# Reading an antibody interface on a DUF1652 protein

A lysine on a helix, facing two heavy-chain aspartates, is the most distinctive feature of this site. The target is a DUF1652 domain-containing protein from Stutzerimonas, and the binder is an antibody Fv, a heavy and a light variable domain. Every structure and every binding outcome here is computed from model-built interfaces, not measured, so whether any design truly binds is unknown.

The target's sequence: MPITFKMASAIVETAFTPLSCRCSHDLSSARIRIYDAATGEPRLLVAGIQMSGFGTAKAVSKLIGELRHELTVVSLYTSLHQPSRLNSD

The starting antibody, heavy chain then light: VH: EVQLQQSGPELVKPGASVKISCKASGYTFTDDTMNWVKQSHGKSLEWIGDIDPDDGKISYNQKFKARATLTVDKSSSTAYMELRSLTSEDSAVYYCVKGIQVDDFPFTMDVWGTGTTVTVSS VL: DIVMTQSPASLAVSLGQRATISCRASKSLSYGGNILVHWYQQKPGQPPKLLIYLAKNLESGVPVRFSGSGSGTDFTLNIHPVEEEDVATYYCQHSGERPFTFGSGTKLEIK

Residues are numbered sequentially along each chain. The lysine is the target's K58: heavy-chain D52 forms a salt bridge with it, and D54 packs against it. Nearby, the CDR-H3 loop lies over a greasy patch that includes the target's M7, I11 and V60, while the light chain covers K6, A10 and T14. Each design below edits the template, meaning the best design so far.

## The light-chain side, around K6 and M7

What is the predicted binding consequence of Y53G/N57R, two light-chain edits in and beside CDR-L2? Reduced binding. In the template, Y53 packs on the target's M7, and N57 hydrogen-bonds to K6. The model finds no reliable placement for either new residue. Glycine has no side chain to cover M7, and arginine brings positive charge towards a lysine, which probably doesn't help. The two edits came together, so neither can be blamed alone. The template stays as it was.

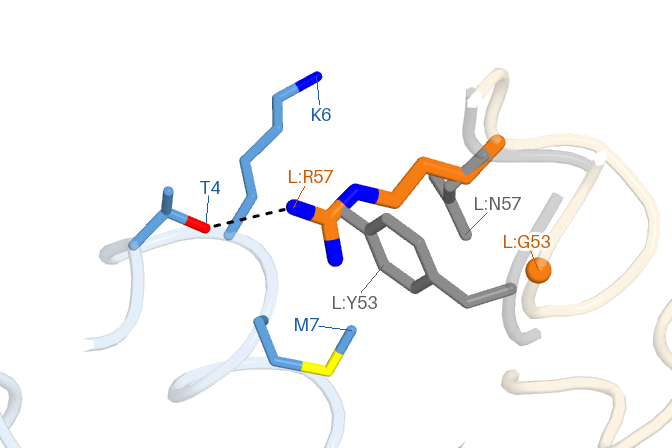
Light-chain Y53G and N57R near the target's T4, K6 and M7, with the old side chains in gray, the new ones in orange and the target in blue. Dashes in these pictures mark polar contacts in a single prediction; the text goes by what most predictions agree on, which may be fewer bonds.

Would D54M in heavy-chain CDR-H2, joined by light-chain N57L, hurt the binder's grip on the target? Yes, the design is predicted to bind less well. D54 rests on the target's K58, and N57 hydrogen-bonds to K6. Both replacements are greasy and uncharged, a likely mismatch for two lysines, though the model places neither with confidence. The template is still the starting antibody.

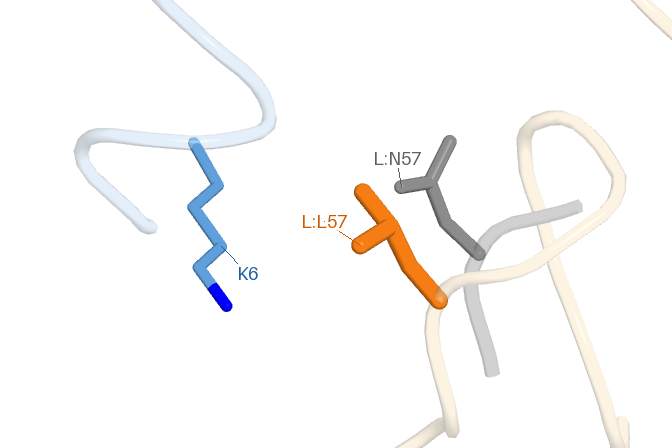
Light-chain N57L beside the target's K6.

Does the light-chain pair G33K/Y53W damage predicted binding? It doesn't; binding improves. G33, in CDR-L1, has no lasting contact in the template, whereas K33 forms a salt bridge with the target's E13. At position 53, tyrosine covers only M7, while tryptophan reaches both K6 and M7. Its larger aromatic surface may help, but the gain belongs to the pair. Elsewhere, heavy-chain D31 gains packing on T56, and light-chain N34 loses its packing on A10. Both edits enter the template.

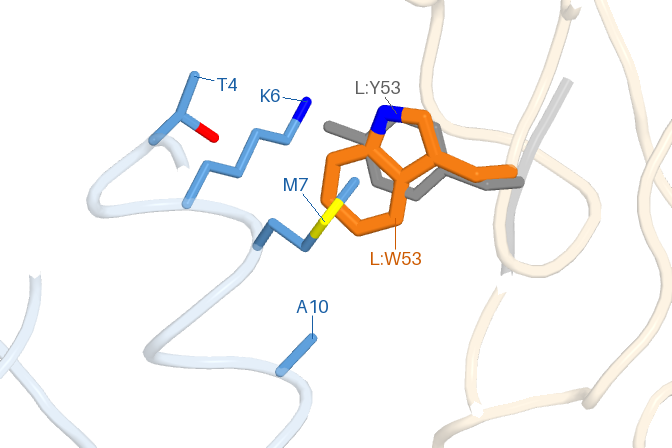
Light-chain Y53W near the target's T4, K6, M7 and A10.

## From S61 across to E13 and K58

Does Y27N/D103L in the heavy chain, with W53A in the light chain, leave predicted binding intact? No, it impairs it. Y27, in CDR-H1, merely grazes the target's M1. D103, in CDR-H3, hydrogen-bonds to S61, and W53 packs on K6 and M7. None of the three replacements has a trustworthy modelled position. Alanine is far smaller than tryptophan, so lost coverage is a plausible factor, but three edits at once leave the cause open. None is kept.

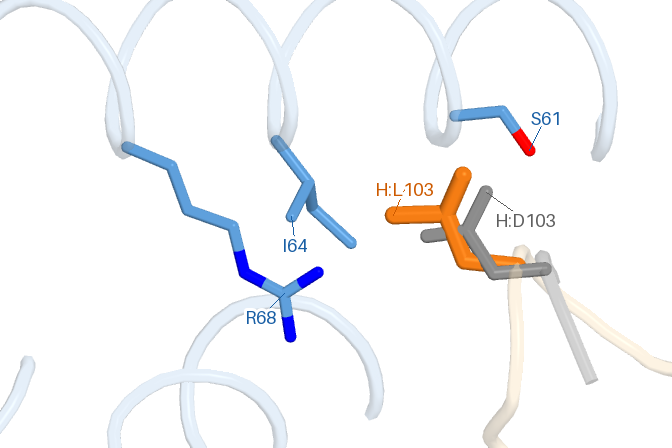
Heavy-chain D103L near the target's S61, I64 and R68.

What does T108V in CDR-H3, paired with light-chain K33N, do to predicted binding? It is essentially unaltered. V108 still packs on the target's M7, as T108 does. N33, however, loses the salt bridge to E13. Perhaps that surface charge pair counts for little, although a small benefit from valine could be hiding a cost. The template keeps T108 and K33.

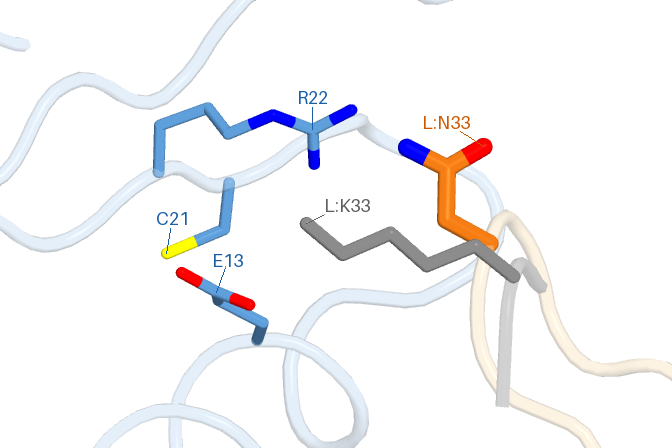
Light-chain K33N near the target's E13, C21 and R22.

Would the heavy-chain trio T30I/D31S/F105Y weaken the predicted grip? Yes, and by a large margin. T30 and D31 sit in CDR-H1, where the first only skims the target's K58 and the second packs on T56. F105, in CDR-H3, packs on T14. The variant's contacts can't be modelled with confidence, so they don't explain the size of the drop. Tyrosine does add a polar hydroxyl to phenylalanine's ring, but the trio can't be untangled. The template is unchanged.

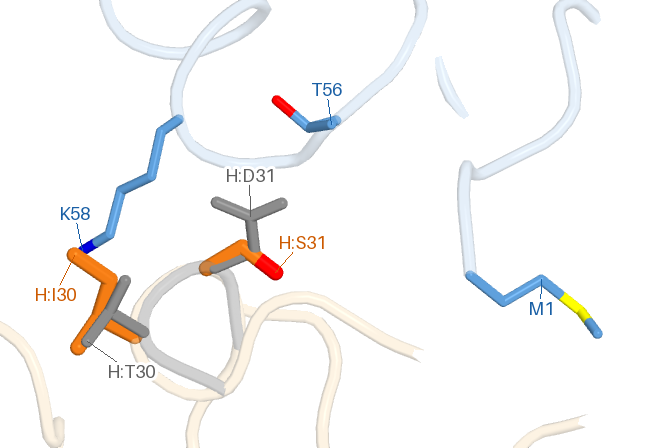
Heavy-chain T30I and D31S near the target's M1, T56 and K58.

## The CDR-H3 tip over I11

Does heavy-chain F107I with light-chain L54P damage predicted binding? It does; binding suffers badly. F107, in CDR-H3, packs on the target's I11 and T14, while L54, in CDR-L2, just brushes A10. Isoleucine is greasy too, but it lacks the broad aromatic ring, and proline can disturb the backbone around it. Either could contribute, and no dependable pose separates them. Both edits are dropped.

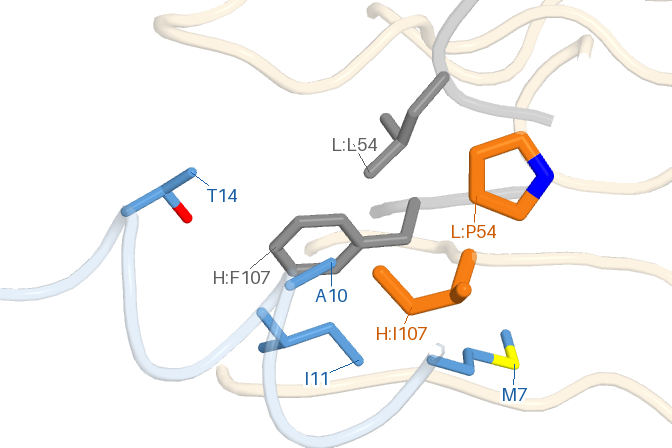
Heavy-chain F107I and light-chain L54P near the target's M7, A10, I11 and T14.

Does P106F, a lone edit in CDR-H3, leave predicted binding intact? Yes, and it improves it. P106 has no settled contact with the target, but F106 packs on I11. Its neighbour F105 also gains packing on A15 and I64. In exchange, D31 lets go of T56, and F107 lets go of I11. A large aromatic side chain suits this greasy patch, which probably accounts for the gain. F106 joins the template.

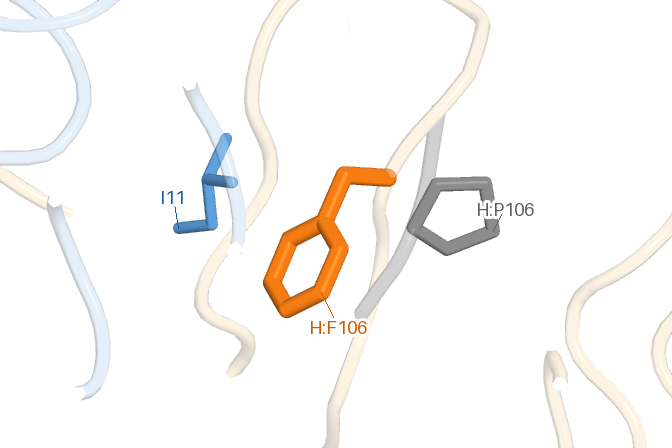
Heavy-chain P106F beside the target's I11.

What is the predicted effect of D52N/F106M, both in the heavy chain? Reduced binding. N52 is neutral, so it can't keep D52's salt bridge with the target's K58; D54 forms one instead. M106 makes no stable contact. F107 returns to I11, but F105 loses I11, A15 and I64. The loss of packing around the tip is a likely cost, with the share due to each edit unknown. D52 and F106 remain.

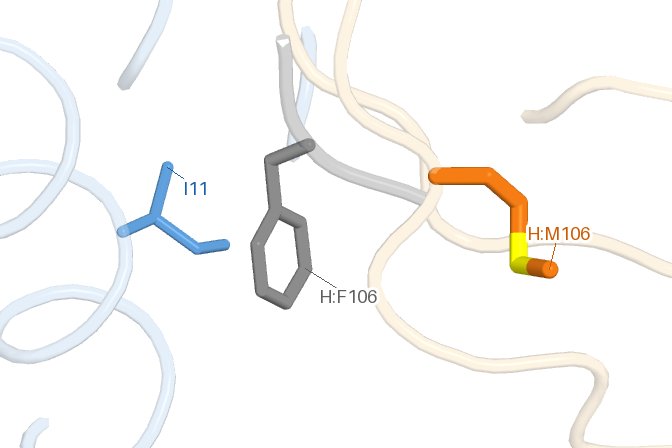
Heavy-chain F106M beside the target's I11.

Would heavy-chain F106K with light-chain N34Y hurt the predicted grip? Yes, it would weaken binding. K106 leaves I11 uncovered, and a charged side chain is a poor match for that greasy residue. In CDR-L1, N34 hydrogen-bonds to the target's T14; Y34 instead packs on A10 and E13 and hydrogen-bonds to E13. Those new contacts don't rescue the design, which also loses D103's hydrogen bond to S61 and F105's packing on I11 and T14. The template holds.

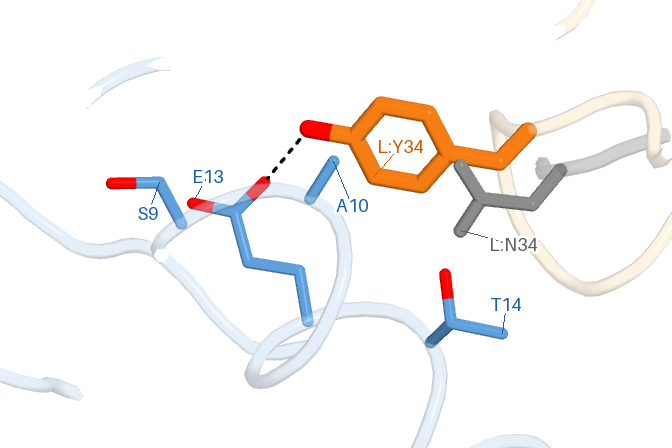
Light-chain N34Y near the target's S9, A10, E13 and T14.

Does the heavy-chain pair D32N/F106G damage predicted binding? It does, severely. D32, in CDR-H1, only skims the target's A57 and K58, whereas F106 packs on I11. Glycine removes that side chain altogether, a plausible part of the loss. Asparagine also removes a negative charge near K58, so the blame can't be assigned. Neither edit is adopted.

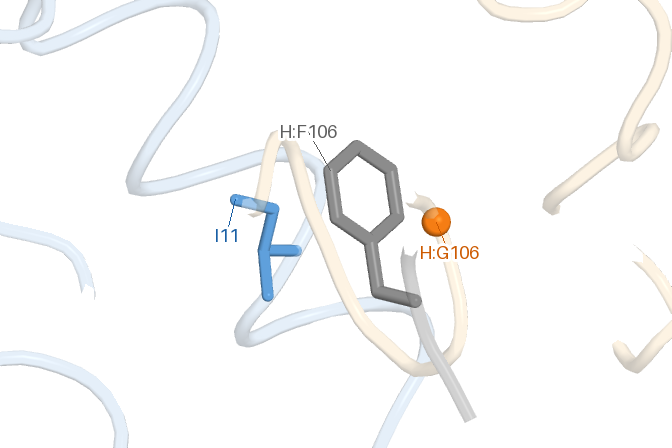
Heavy-chain F106G beside the target's I11, with the variant laid onto the earlier design's pose.

## Between the helix and both chains' loops

Does heavy-chain D32S with light-chain W53L leave predicted binding intact? No, it impairs it greatly. W53 now packs on the target's K6, M7 and A10, and leucine offers a smaller surface for that job. D32 again makes only glancing contact with A57 and K58. The model gives no firm pose for the replacements, so their separate effects are unclear. W53 and D32 stay.

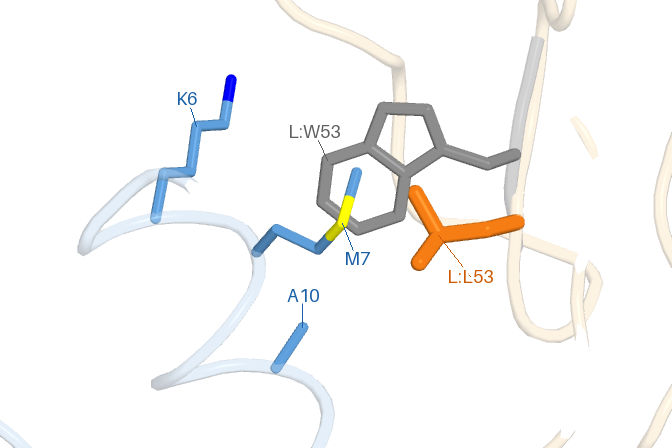
Light-chain W53L near the target's K6, M7 and A10.

What happens to predicted binding with T108L in CDR-H3 and Y31N in light-chain CDR-L1? It is enhanced. T108 barely meets the target's M7, while L108 packs on it, a sensible greasy pairing. Y31 packs on T14 and T17, but N31 has no lasting contact. Heavy-chain G26 gains a backbone-to-backbone hydrogen bond with M1, and F105 gives up T14. The leucine contact is the likelier source of the gain, though the edits weren't separated. Both move into the template.

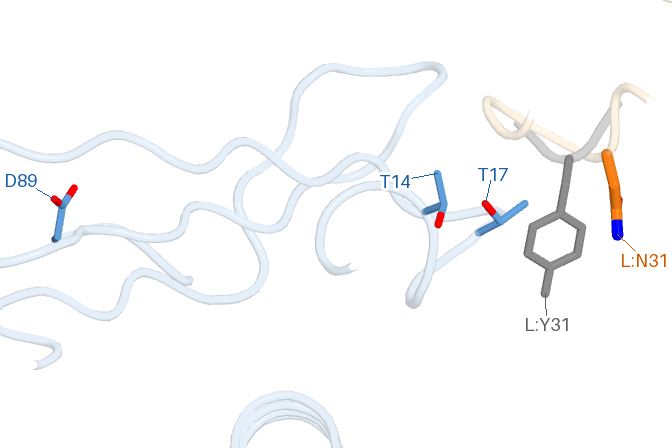
Light-chain Y31N near the target's T14, T17 and D89.

Would heavy-chain D103L, with light-chain N31Y/N34A, hurt the predicted grip? No, it would improve it. D103 hydrogen-bonds to the target's S61. L103 keeps a hydrogen bond there through its own backbone and also packs on S61 and I64, where a greasy side chain fits well. Y31 returns to pack on T14, and A34 packs there as N34 did. The G26 link to M1 disappears. All three edits are carried forward, with the credit shared.

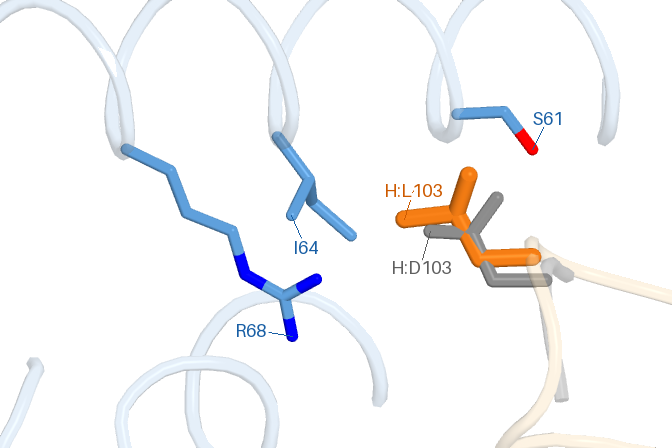
Heavy-chain D103L near the target's S61, I64 and R68.

Does I100G, a single CDR-H3 edit, damage predicted binding? It does, and heavily. I100 packs on the target's I3 and M7, while G100 only grazes A57. New polar links form: T30's backbone and D54 both engage K58, and D32 hydrogen-bonds to the backbone of M1. Light-chain N57 loses K6. The added links don't make up for the isoleucine, probably because glycine has no side chain to cover I3 and M7. I100 stays.

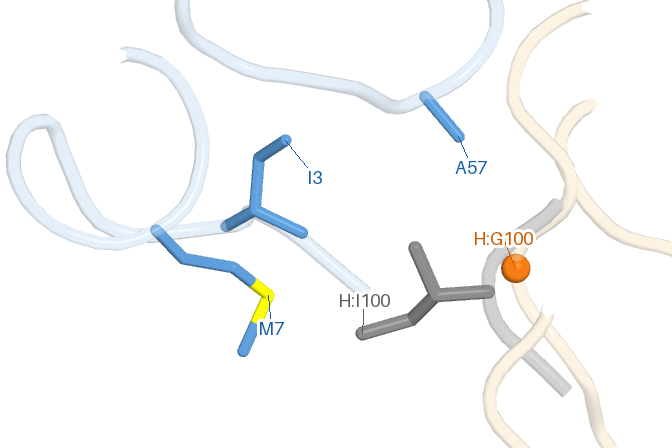
Heavy-chain I100G near the target's I3, M7 and A57.

## What this target wants from a binder

The best design is the template carrying heavy-chain D103L/P106F/T108L and light-chain G33K/N34A/Y53W, and it is predicted to bind far better than the start: VH: EVQLQQSGPELVKPGASVKISCKASGYTFTDDTMNWVKQSHGKSLEWIGDIDPDDGKISYNQKFKARATLTVDKSSSTAYMELRSLTSEDSAVYYCVKGIQVLDFFFLMDVWGTGTTVTVSS VL: DIVMTQSPASLAVSLGQRATISCRASKSLSYGKAILVHWYQQKPGQPPKLLIWLAKNLESGVPVRFSGSGSGTDFTLNIHPVEEEDVATYYCQHSGERPFTFGSGTKLEIK

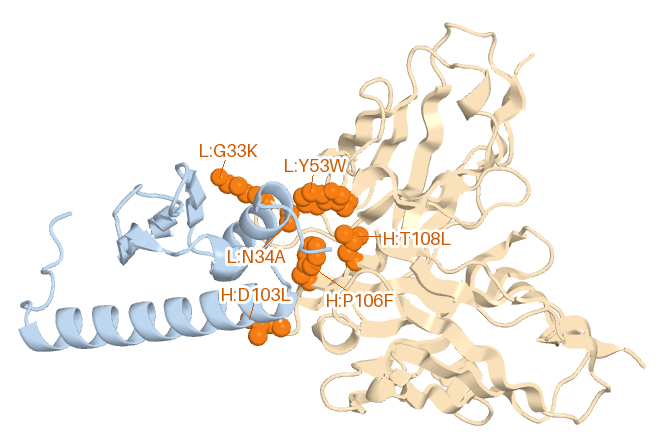
The whole final complex, with the target in pale blue, the binder in pale orange and the side chains that differ from the start as orange spheres.

The predictions favor a greasy CDR-H3. The clearest evidence comes from single edits: I100 should keep its side chain over I3 and M7, and position 106 prefers phenylalanine to proline over I11. Methionine, lysine and glycine at 106 all appear in weaker designs, though always with a second edit. F105 and F107 look worth keeping, on less certain evidence. At 108, leucine over M7 looks promising, while valine makes no clear difference.

Leucine at 103 depends on context, since it appears in one weaker design and one stronger one. On the light chain, position 53 favors tryptophan over K6, M7 and A10; glycine, alanine and leucine all accompany losses. N57 is best left polar and uncharged near K6. Y31 and K33 look less decisive, and K33's salt bridge is absent from the final contacts. At 34, alanine is tolerated in a stronger design, while tyrosine appears in a weaker one.

Finally, keep the acids D52 and D54 facing K58, and be wary of changing D32, even though it scarcely touches the target. Those edits were never tested alone, so treat that advice as a cautious reading of the predictions.